The starting design was a helical, 71-residue minibinder that rested its second and third helices against the strands of a PAS domain-containing protein from Rhodococcus.

Target: MESIPHAISVHDRERNVVFSNPACAALIGYGADEFANLDHEQLFHPDDAALWGTMLARVLSQESPSATAHLRIRHREGHWIWVLVAASTFTAGTERLVALVLQDESDMIWGNPTAARQPIR

Starting binder: SEDEELAKELEKQGEELYEEYKKIMGGKEVESVFKEFLKLLSKAKGKEIVRVFEIYKALLKILIIVYEARN

The two are predicted to dock like this:
């Protein structure tokens, strides 16, 4: 039985998406053109926005070369999807970028999410 | 032109990497990344050509890390 590809995106220092595979759009129920036109930072749950921003900043600054976090993103239909985000920094030519791998964890999240939501350091 | 020659060379190298990584971890995620690489490479000019290839290489390495963590 074949697995579904992970959603993969690349972000620059200004937080623009400079690469994404089709699984990113499919994960949240959008067509590829619709996904490309979204304000991607507005997709994160308001309570998770600070964690997302902190994670990106720490990885981009190389304070931590990689990070993971459990975050919520909004589906086109309006509900929240829990994802595990693995972020890693890399250099392409002279440009520092961040690669994200996102895994849908909607069925795997149990217990008290607040207790598990420490800022990434 | 120099851009066309560079893009053609990097496309060839990208195909070789695709076949190599496909052997390691199977095809769907590698193919997804490779197809997007080809799409971006076809539009790339100047410094963008190398940039697209460097992104592609980095993503293949990240996919290996994810694959090994699951196994």
């Amino acid at each position: 039985m074949e697995s579904i590809p992970h959603a993969i995106s690349v972000h620059d220092r200004e937080r623009n998406v400079v690469f994404s595979n089709p699984a990113c759009a499919a994960l949240i129920g959008y067509g590829a053109d619709e996904f490309a036109n979204l304000d991607h930072e507005q997709l994160f749950h308001p309570d998770d926005a600070a964690l997302w921003g902190t994670m990106l900043a720490r990885v981009l600054s190389q304070e931590s070369p990689s990070a993971t976090a459990h975050l919520r993103i909004r589906h086109r239909e309006g509900h929240w999807i829990w994802v595990l985000v693995a972020a890693s920094t890399f250099t392409a030519g002279t440009e520092r970028l961040v690669a994200l791998v996102l895994q849908d964890e909607s069925d795997m999240i149990w217990g008290n999410p607040t207790a598990a939501r420490q800022p990434i350091r | 032109s120099e851009d066309e020659e560079l893009a053609k060379e990097l496309e060839k190298q990208g195909e070789e990497l695709y076949e190599e990584y496909k052997k390691i971890m199977g095809g769907k995620e590698v193919e997804s990344v490779f197809k997007e690489f080809l799409k971006l490479l076809s539009k790339a000019k100047g410094k963008e050509i190398v940039r697209v290839f460097e992104i592609y290489k980095a993503l293949l390495k990240i996919l290996i890390i994810v694959y090994e963590a699951r196994n």

Helix 3 supplied most of the interface. Its I55, A58 and L59 covered a hydrophobic patch formed by target I8, V10, F19, F90 and L97, while binder R51 made a salt bridge with target E95. Helix 2 lay alongside, near target H6 and F19.

All structures and outcomes here were computed, so each verdict reflects a prediction rather than an experiment. Each mutant was made from the incumbent, the best design so far, and compared with it. Residues belong to the binder unless marked as the target's.

## Mutant 1

E36D with V66I lowered predicted affinity. E36 had touched target F19, and V66 target V101. The acid became shorter and the branched hydrophobe larger, but the mutant could not be placed reliably, leaving the cause unclear.

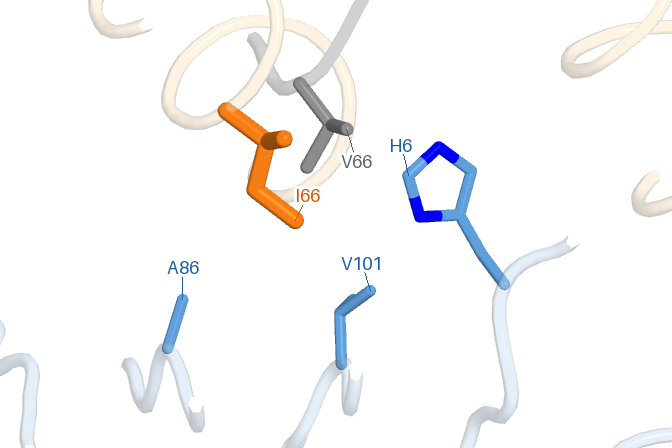
V66I near target H6, A86 and V101, with the old side chain gray, the new one orange and target residues blue. The close-ups each come from a single predicted structure, whose polar contacts are dashed; the description keeps to bonds found in a majority of the models.

## Mutant 2

E36K with I55N underperformed in silico. Both positions had met target F19, and I55 also reached target F90 and L97. The new pose was uncertain. A polar asparagine plausibly suited that greasy patch poorly, though the charge reversal may also have mattered.

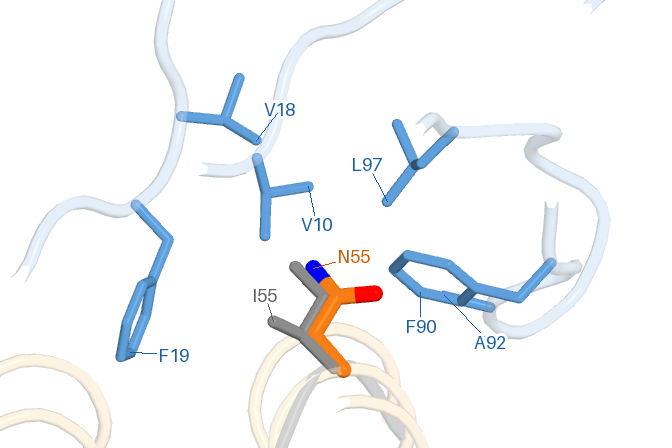
I55N overlaid on the earlier pose, near target F19, F90 and L97.

## Mutant 3

K28Y with F37R, both in helix 2, was predicted to bind more weakly. K28 had lain against target E2, while F37 only grazed target F19. Losing a positive charge beside an acid could have hurt, but no dependable pose supported that reading.

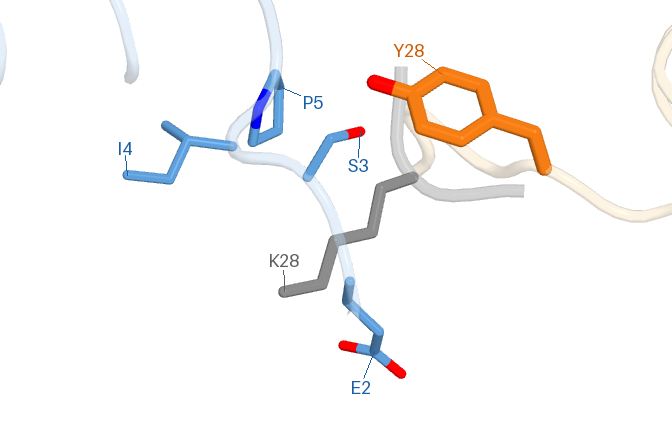
K28Y overlaid on the earlier pose, near target E2 and P5.

## Mutant 4

E54W with A58V was predicted to be harmful. E54 had rested on target A92, and A58 on target F90. Both side chains grew, suggesting crowding against that strand, although their new positions were unresolved.

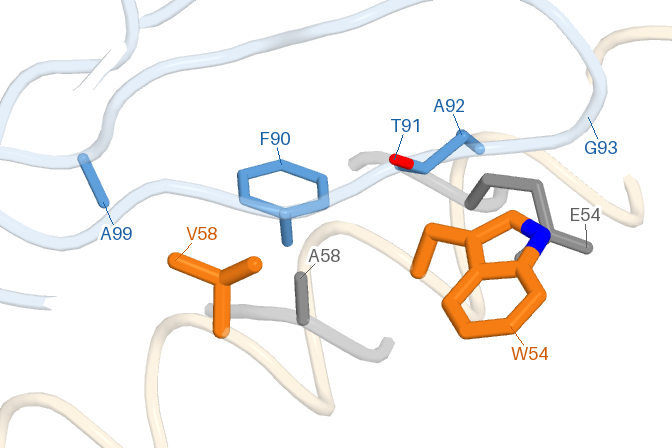
E54W and A58V beside target F90 and A92.

## Mutant 5

L63F with V66M left predicted affinity about level. The pose shifted: position 63 traded target I8 for target H6 and V101, and methionine reached beyond target V101 to target L84, A86 and Q103. Helix 2 lost contacts, perhaps offsetting those gains, and neither mutation was kept.

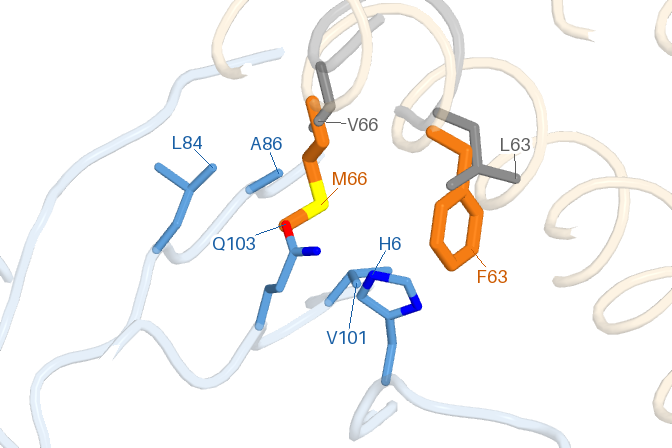
L63F and V66M near target H6, L84 and V101, with the old binder overlaid on the new pose.

## Mutant 6

L59I was predicted to be harmless but was not adopted. Isoleucine, an isomer of leucine, met the same target residues, I8, V10 and F19. A hydrogen bond from S32 to target N21 disappeared without evident cost.

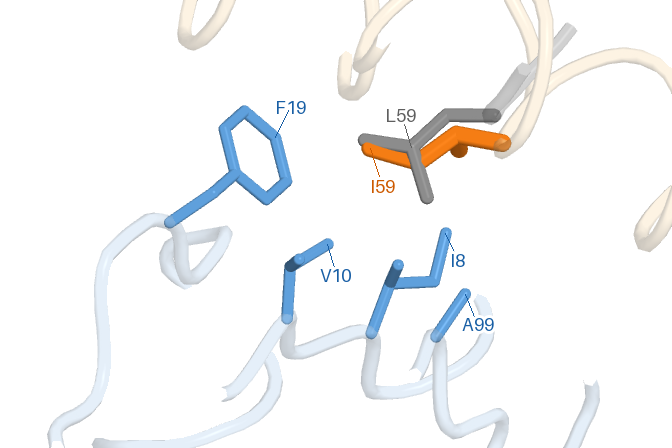
L59I among target I8, V10 and F19.

## Mutant 7

With I55W, predicted affinity fell. Isoleucine had fitted among target F19, F90 and L97, whereas the mutant had no trustworthy placement. Tryptophan is also hydrophobic, so size or shape was the likelier problem.

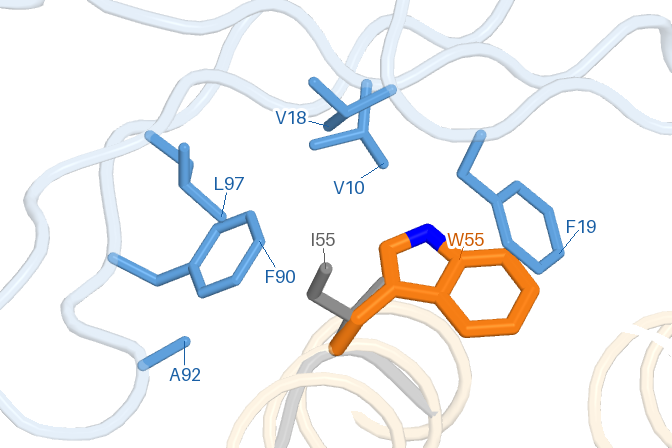
I55W overlaid on the earlier pose, near target F19, F90 and L97.

## Mutant 8

E29P with R51M was expected to be a weaker binder. E29 had hydrogen-bonded to target H6, and R51 had paired with target E95. Neither replacement side chain can make those bonds, and proline can disturb a helix. With the pose uncertain, either could have been responsible.

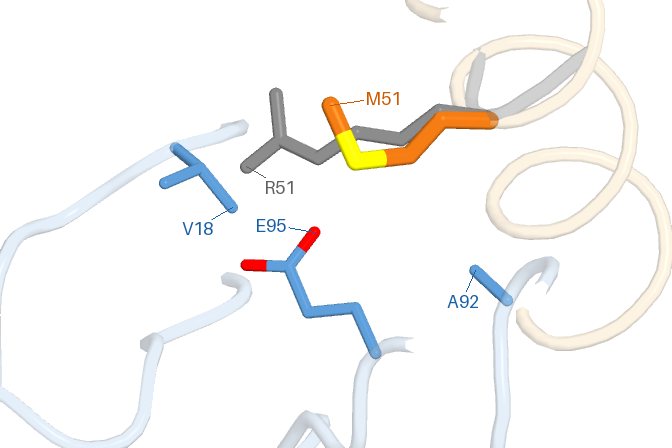
R51M overlaid on the earlier pose, near target V18 and E95.

## Mutant 9

E54D with I55V reduced predicted affinity. Each side chain lost a carbon, possibly leaving position 54 short of target A92, or position 55 short of target F90 and L97. The new contacts could not be established.

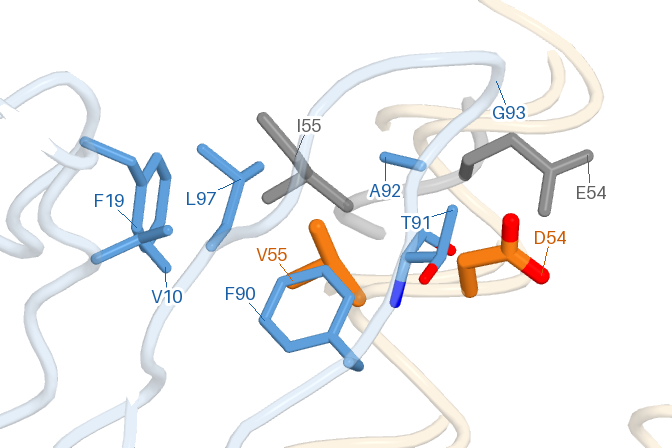
E54D and I55V near target F90, A92 and L97.

## Mutant 10

F37V made little difference in silico and was set aside. Phenylalanine had merely brushed target F19, and valine made no consistent target contact, suggesting that the ring contributed little to the interface.

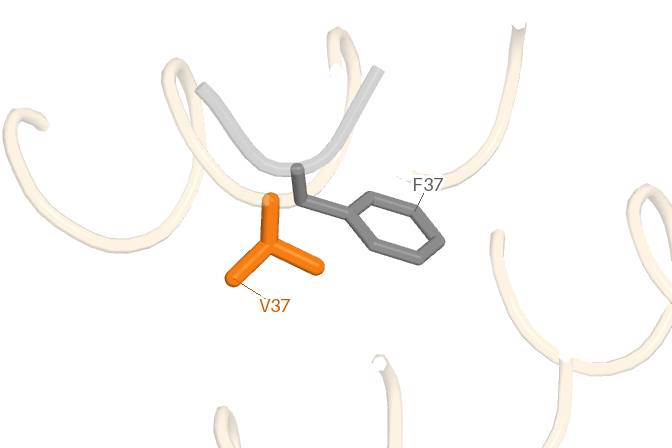
F37V, with no target residue close enough to draw.

## Mutant 11

K28D was predicted to be neutral, so the starting design remained the incumbent. Contact with target E2 gave way to glancing contact with target S3 and P5. Tolerance of this reversal argued against the lost charge as the explanation for mutant 3.

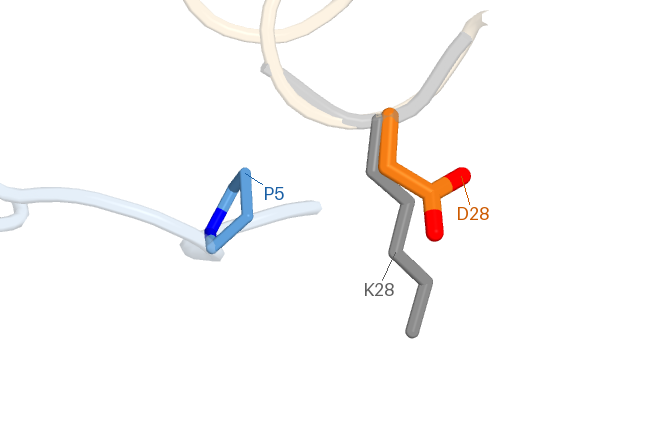
K28D near target P5, with the old binder overlaid on the new pose.

## Mutant 12

L40E with I62L raised predicted affinity, and this mutant became the incumbent. I62 had touched target S88, whereas leucine settled among target A86, A87, A99, L100 and V101. Position 40 left target F19, and helix 2 lost hydrogen bonds to target H6 and N21. Leucine branches farther from the backbone, and its broader hydrophobic packing may have outweighed those losses, but neither mutation was tested alone.

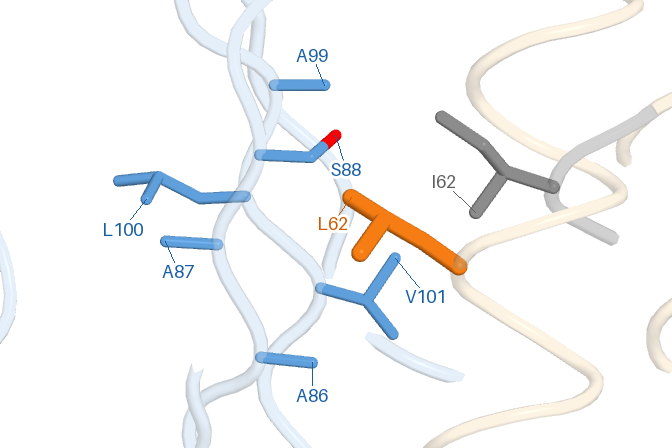
I62L among target A86, A87, A99 and V101.

## Mutant 13

R51W was predicted to bind far more weakly. In the incumbent, arginine touched target A92 and retained its salt bridge to target E95. The mutant's pose was unreliable, but a bulky, uncharged ring presumably could not replace that pairing.

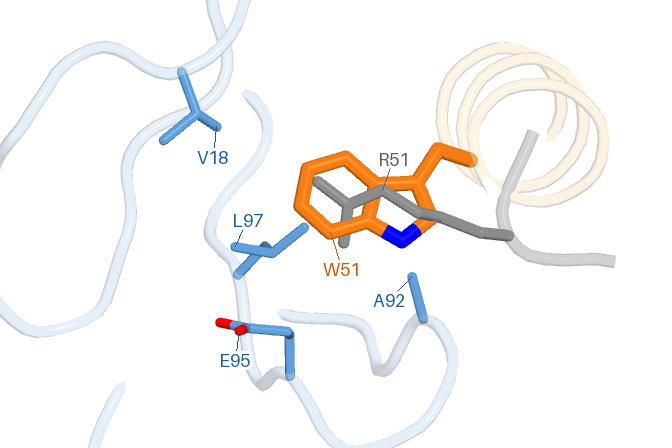
R51W near target A92 and E95.

## Mutant 14

L59I, now on the L40E and I62L background, outperformed the incumbent in silico and was kept. Both side chains contacted target I8 and F19, so local contacts did not explain the gain, although E29 recovered its hydrogen bond to target H6. The contrast with mutant 6 suggested that a mutation's value can depend on its neighbours.

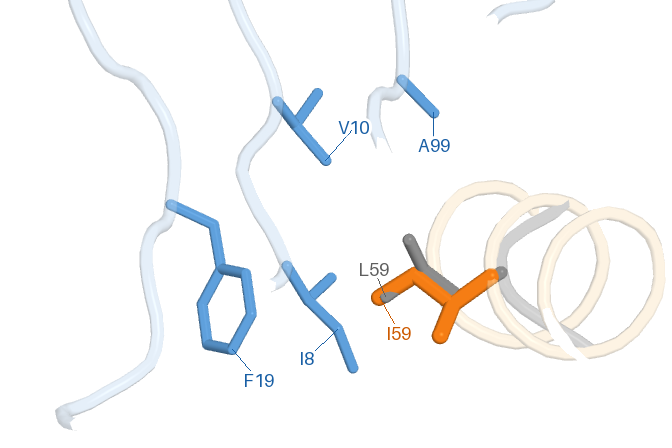
L59I beside target I8, F19 and A99.

## Mutant 15

I55V with V66R sharply lowered predicted affinity. I55 had met target F90 and L97, while V66 sat among target H6, L84, V101 and Q103. No reliable pose emerged. Burying arginine's charge there may have been costly, but I55V had also appeared in an earlier underperformer.

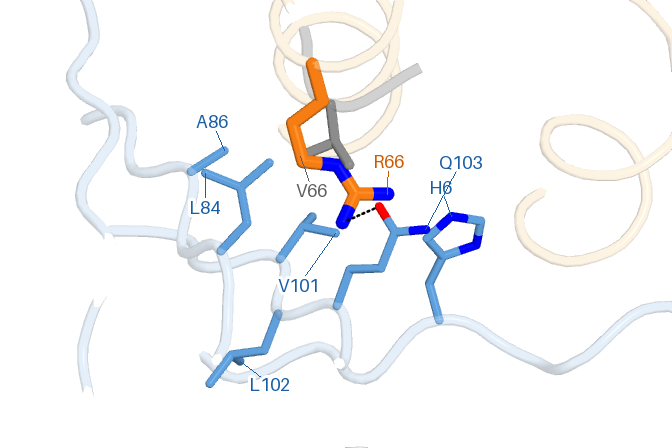
V66R near target H6, L84, V101 and Q103.

## Mutant 16

R51K with L62F was expected to be a much weaker binder. Lysine kept the charge that had paired with target E95 but had less reach, while phenylalanine may have overfilled leucine's site around target A86 and A99. The structure was too uncertain to distinguish these possibilities.

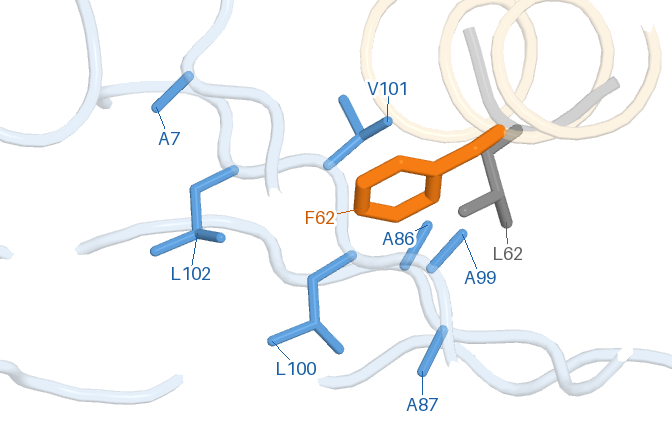
L62F overlaid on the earlier pose, near target A86, A99 and V101.

## Mutant 17

I65V with R70N was predicted to bind far more tightly and became the incumbent. Valine, like isoleucine, only skimmed target S66, T68 and A86. Asparagine kept arginine's hydrogen bond to target Q103 without the accompanying packing. A shorter side chain may lose less freedom in forming that bond, but the contacts explained neither the size of the gain nor which mutation caused it.

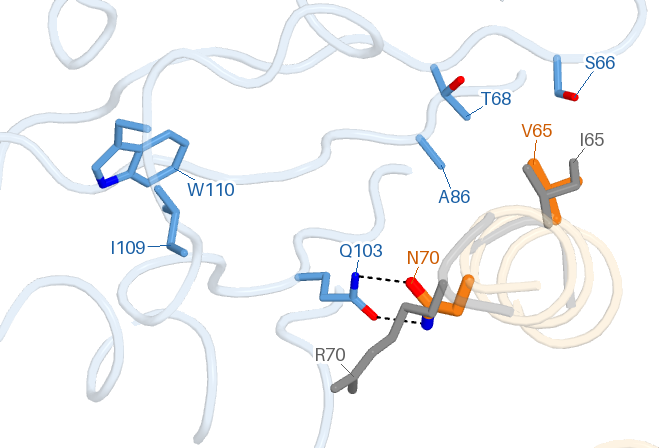
I65V and R70N near target S66, T68, A86 and Q103.

## Mutant 18

With R51H and I59L, predicted affinity fell steeply. Histidine stayed against target A92 but lost the salt bridge to target E95. Leucine retained target I8 while losing target V10 and F19, and E29 no longer hydrogen-bonded to target H6. Both mutations plausibly contributed, and neither was kept.

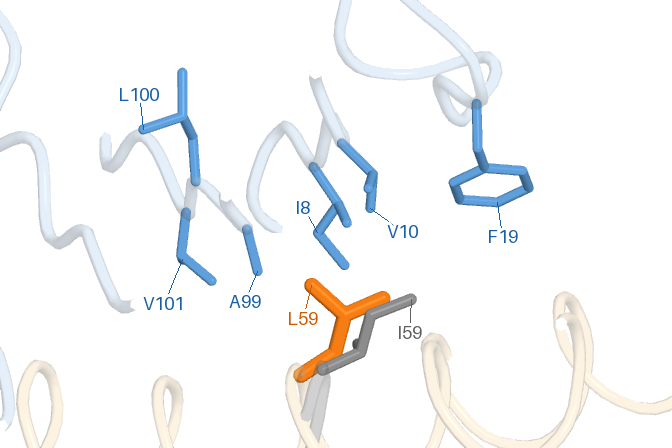
I59L near target I8, V10 and F19.

## The final design

Mutant 17 was the overall best. It carried L40E, L59I, I62L, I65V and R70N, and was predicted to bind far more tightly than the start.

Final binder: SEDEELAKELEKQGEELYEEYKKIMGGKEVESVFKEFLKELSKAKGKEIVRVFEIYKAILKLLIVVYEANN

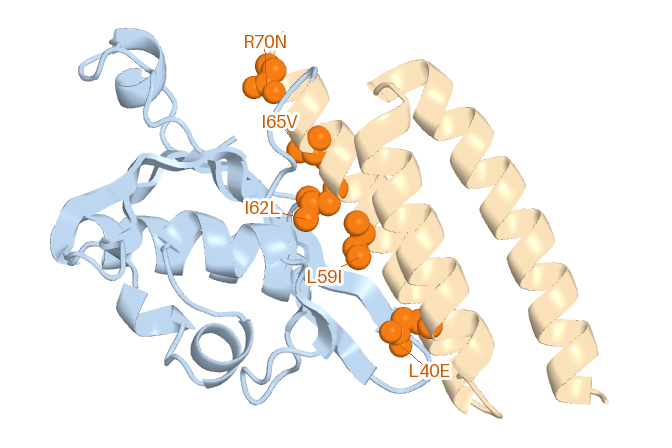
The final complex, with the target pale blue, the binder pale orange and side chains that differ from the start as orange spheres.

For this target, the predictions favored a helix 3 face of modestly sized hydrophobic side chains: I55 and A58 against target F90, I59 against target I8, V10 and F19, L62 between target A86 and A99, and L63 and V66 by target V101. Polar links bordered that face, with R51 pairing with target E95, E29 with target H6, and N70 with target Q103. Peripheral positions 28 and 37 tolerated aspartate and valine, respectively.

The predictions disfavored tryptophan at 55 and every mutant that replaced R51. Less certainly, because the evidence came from paired mutations, they also argued against a smaller or polar residue at 55, extra bulk at 54 and 58, an aromatic ring at 62 and arginine at 66.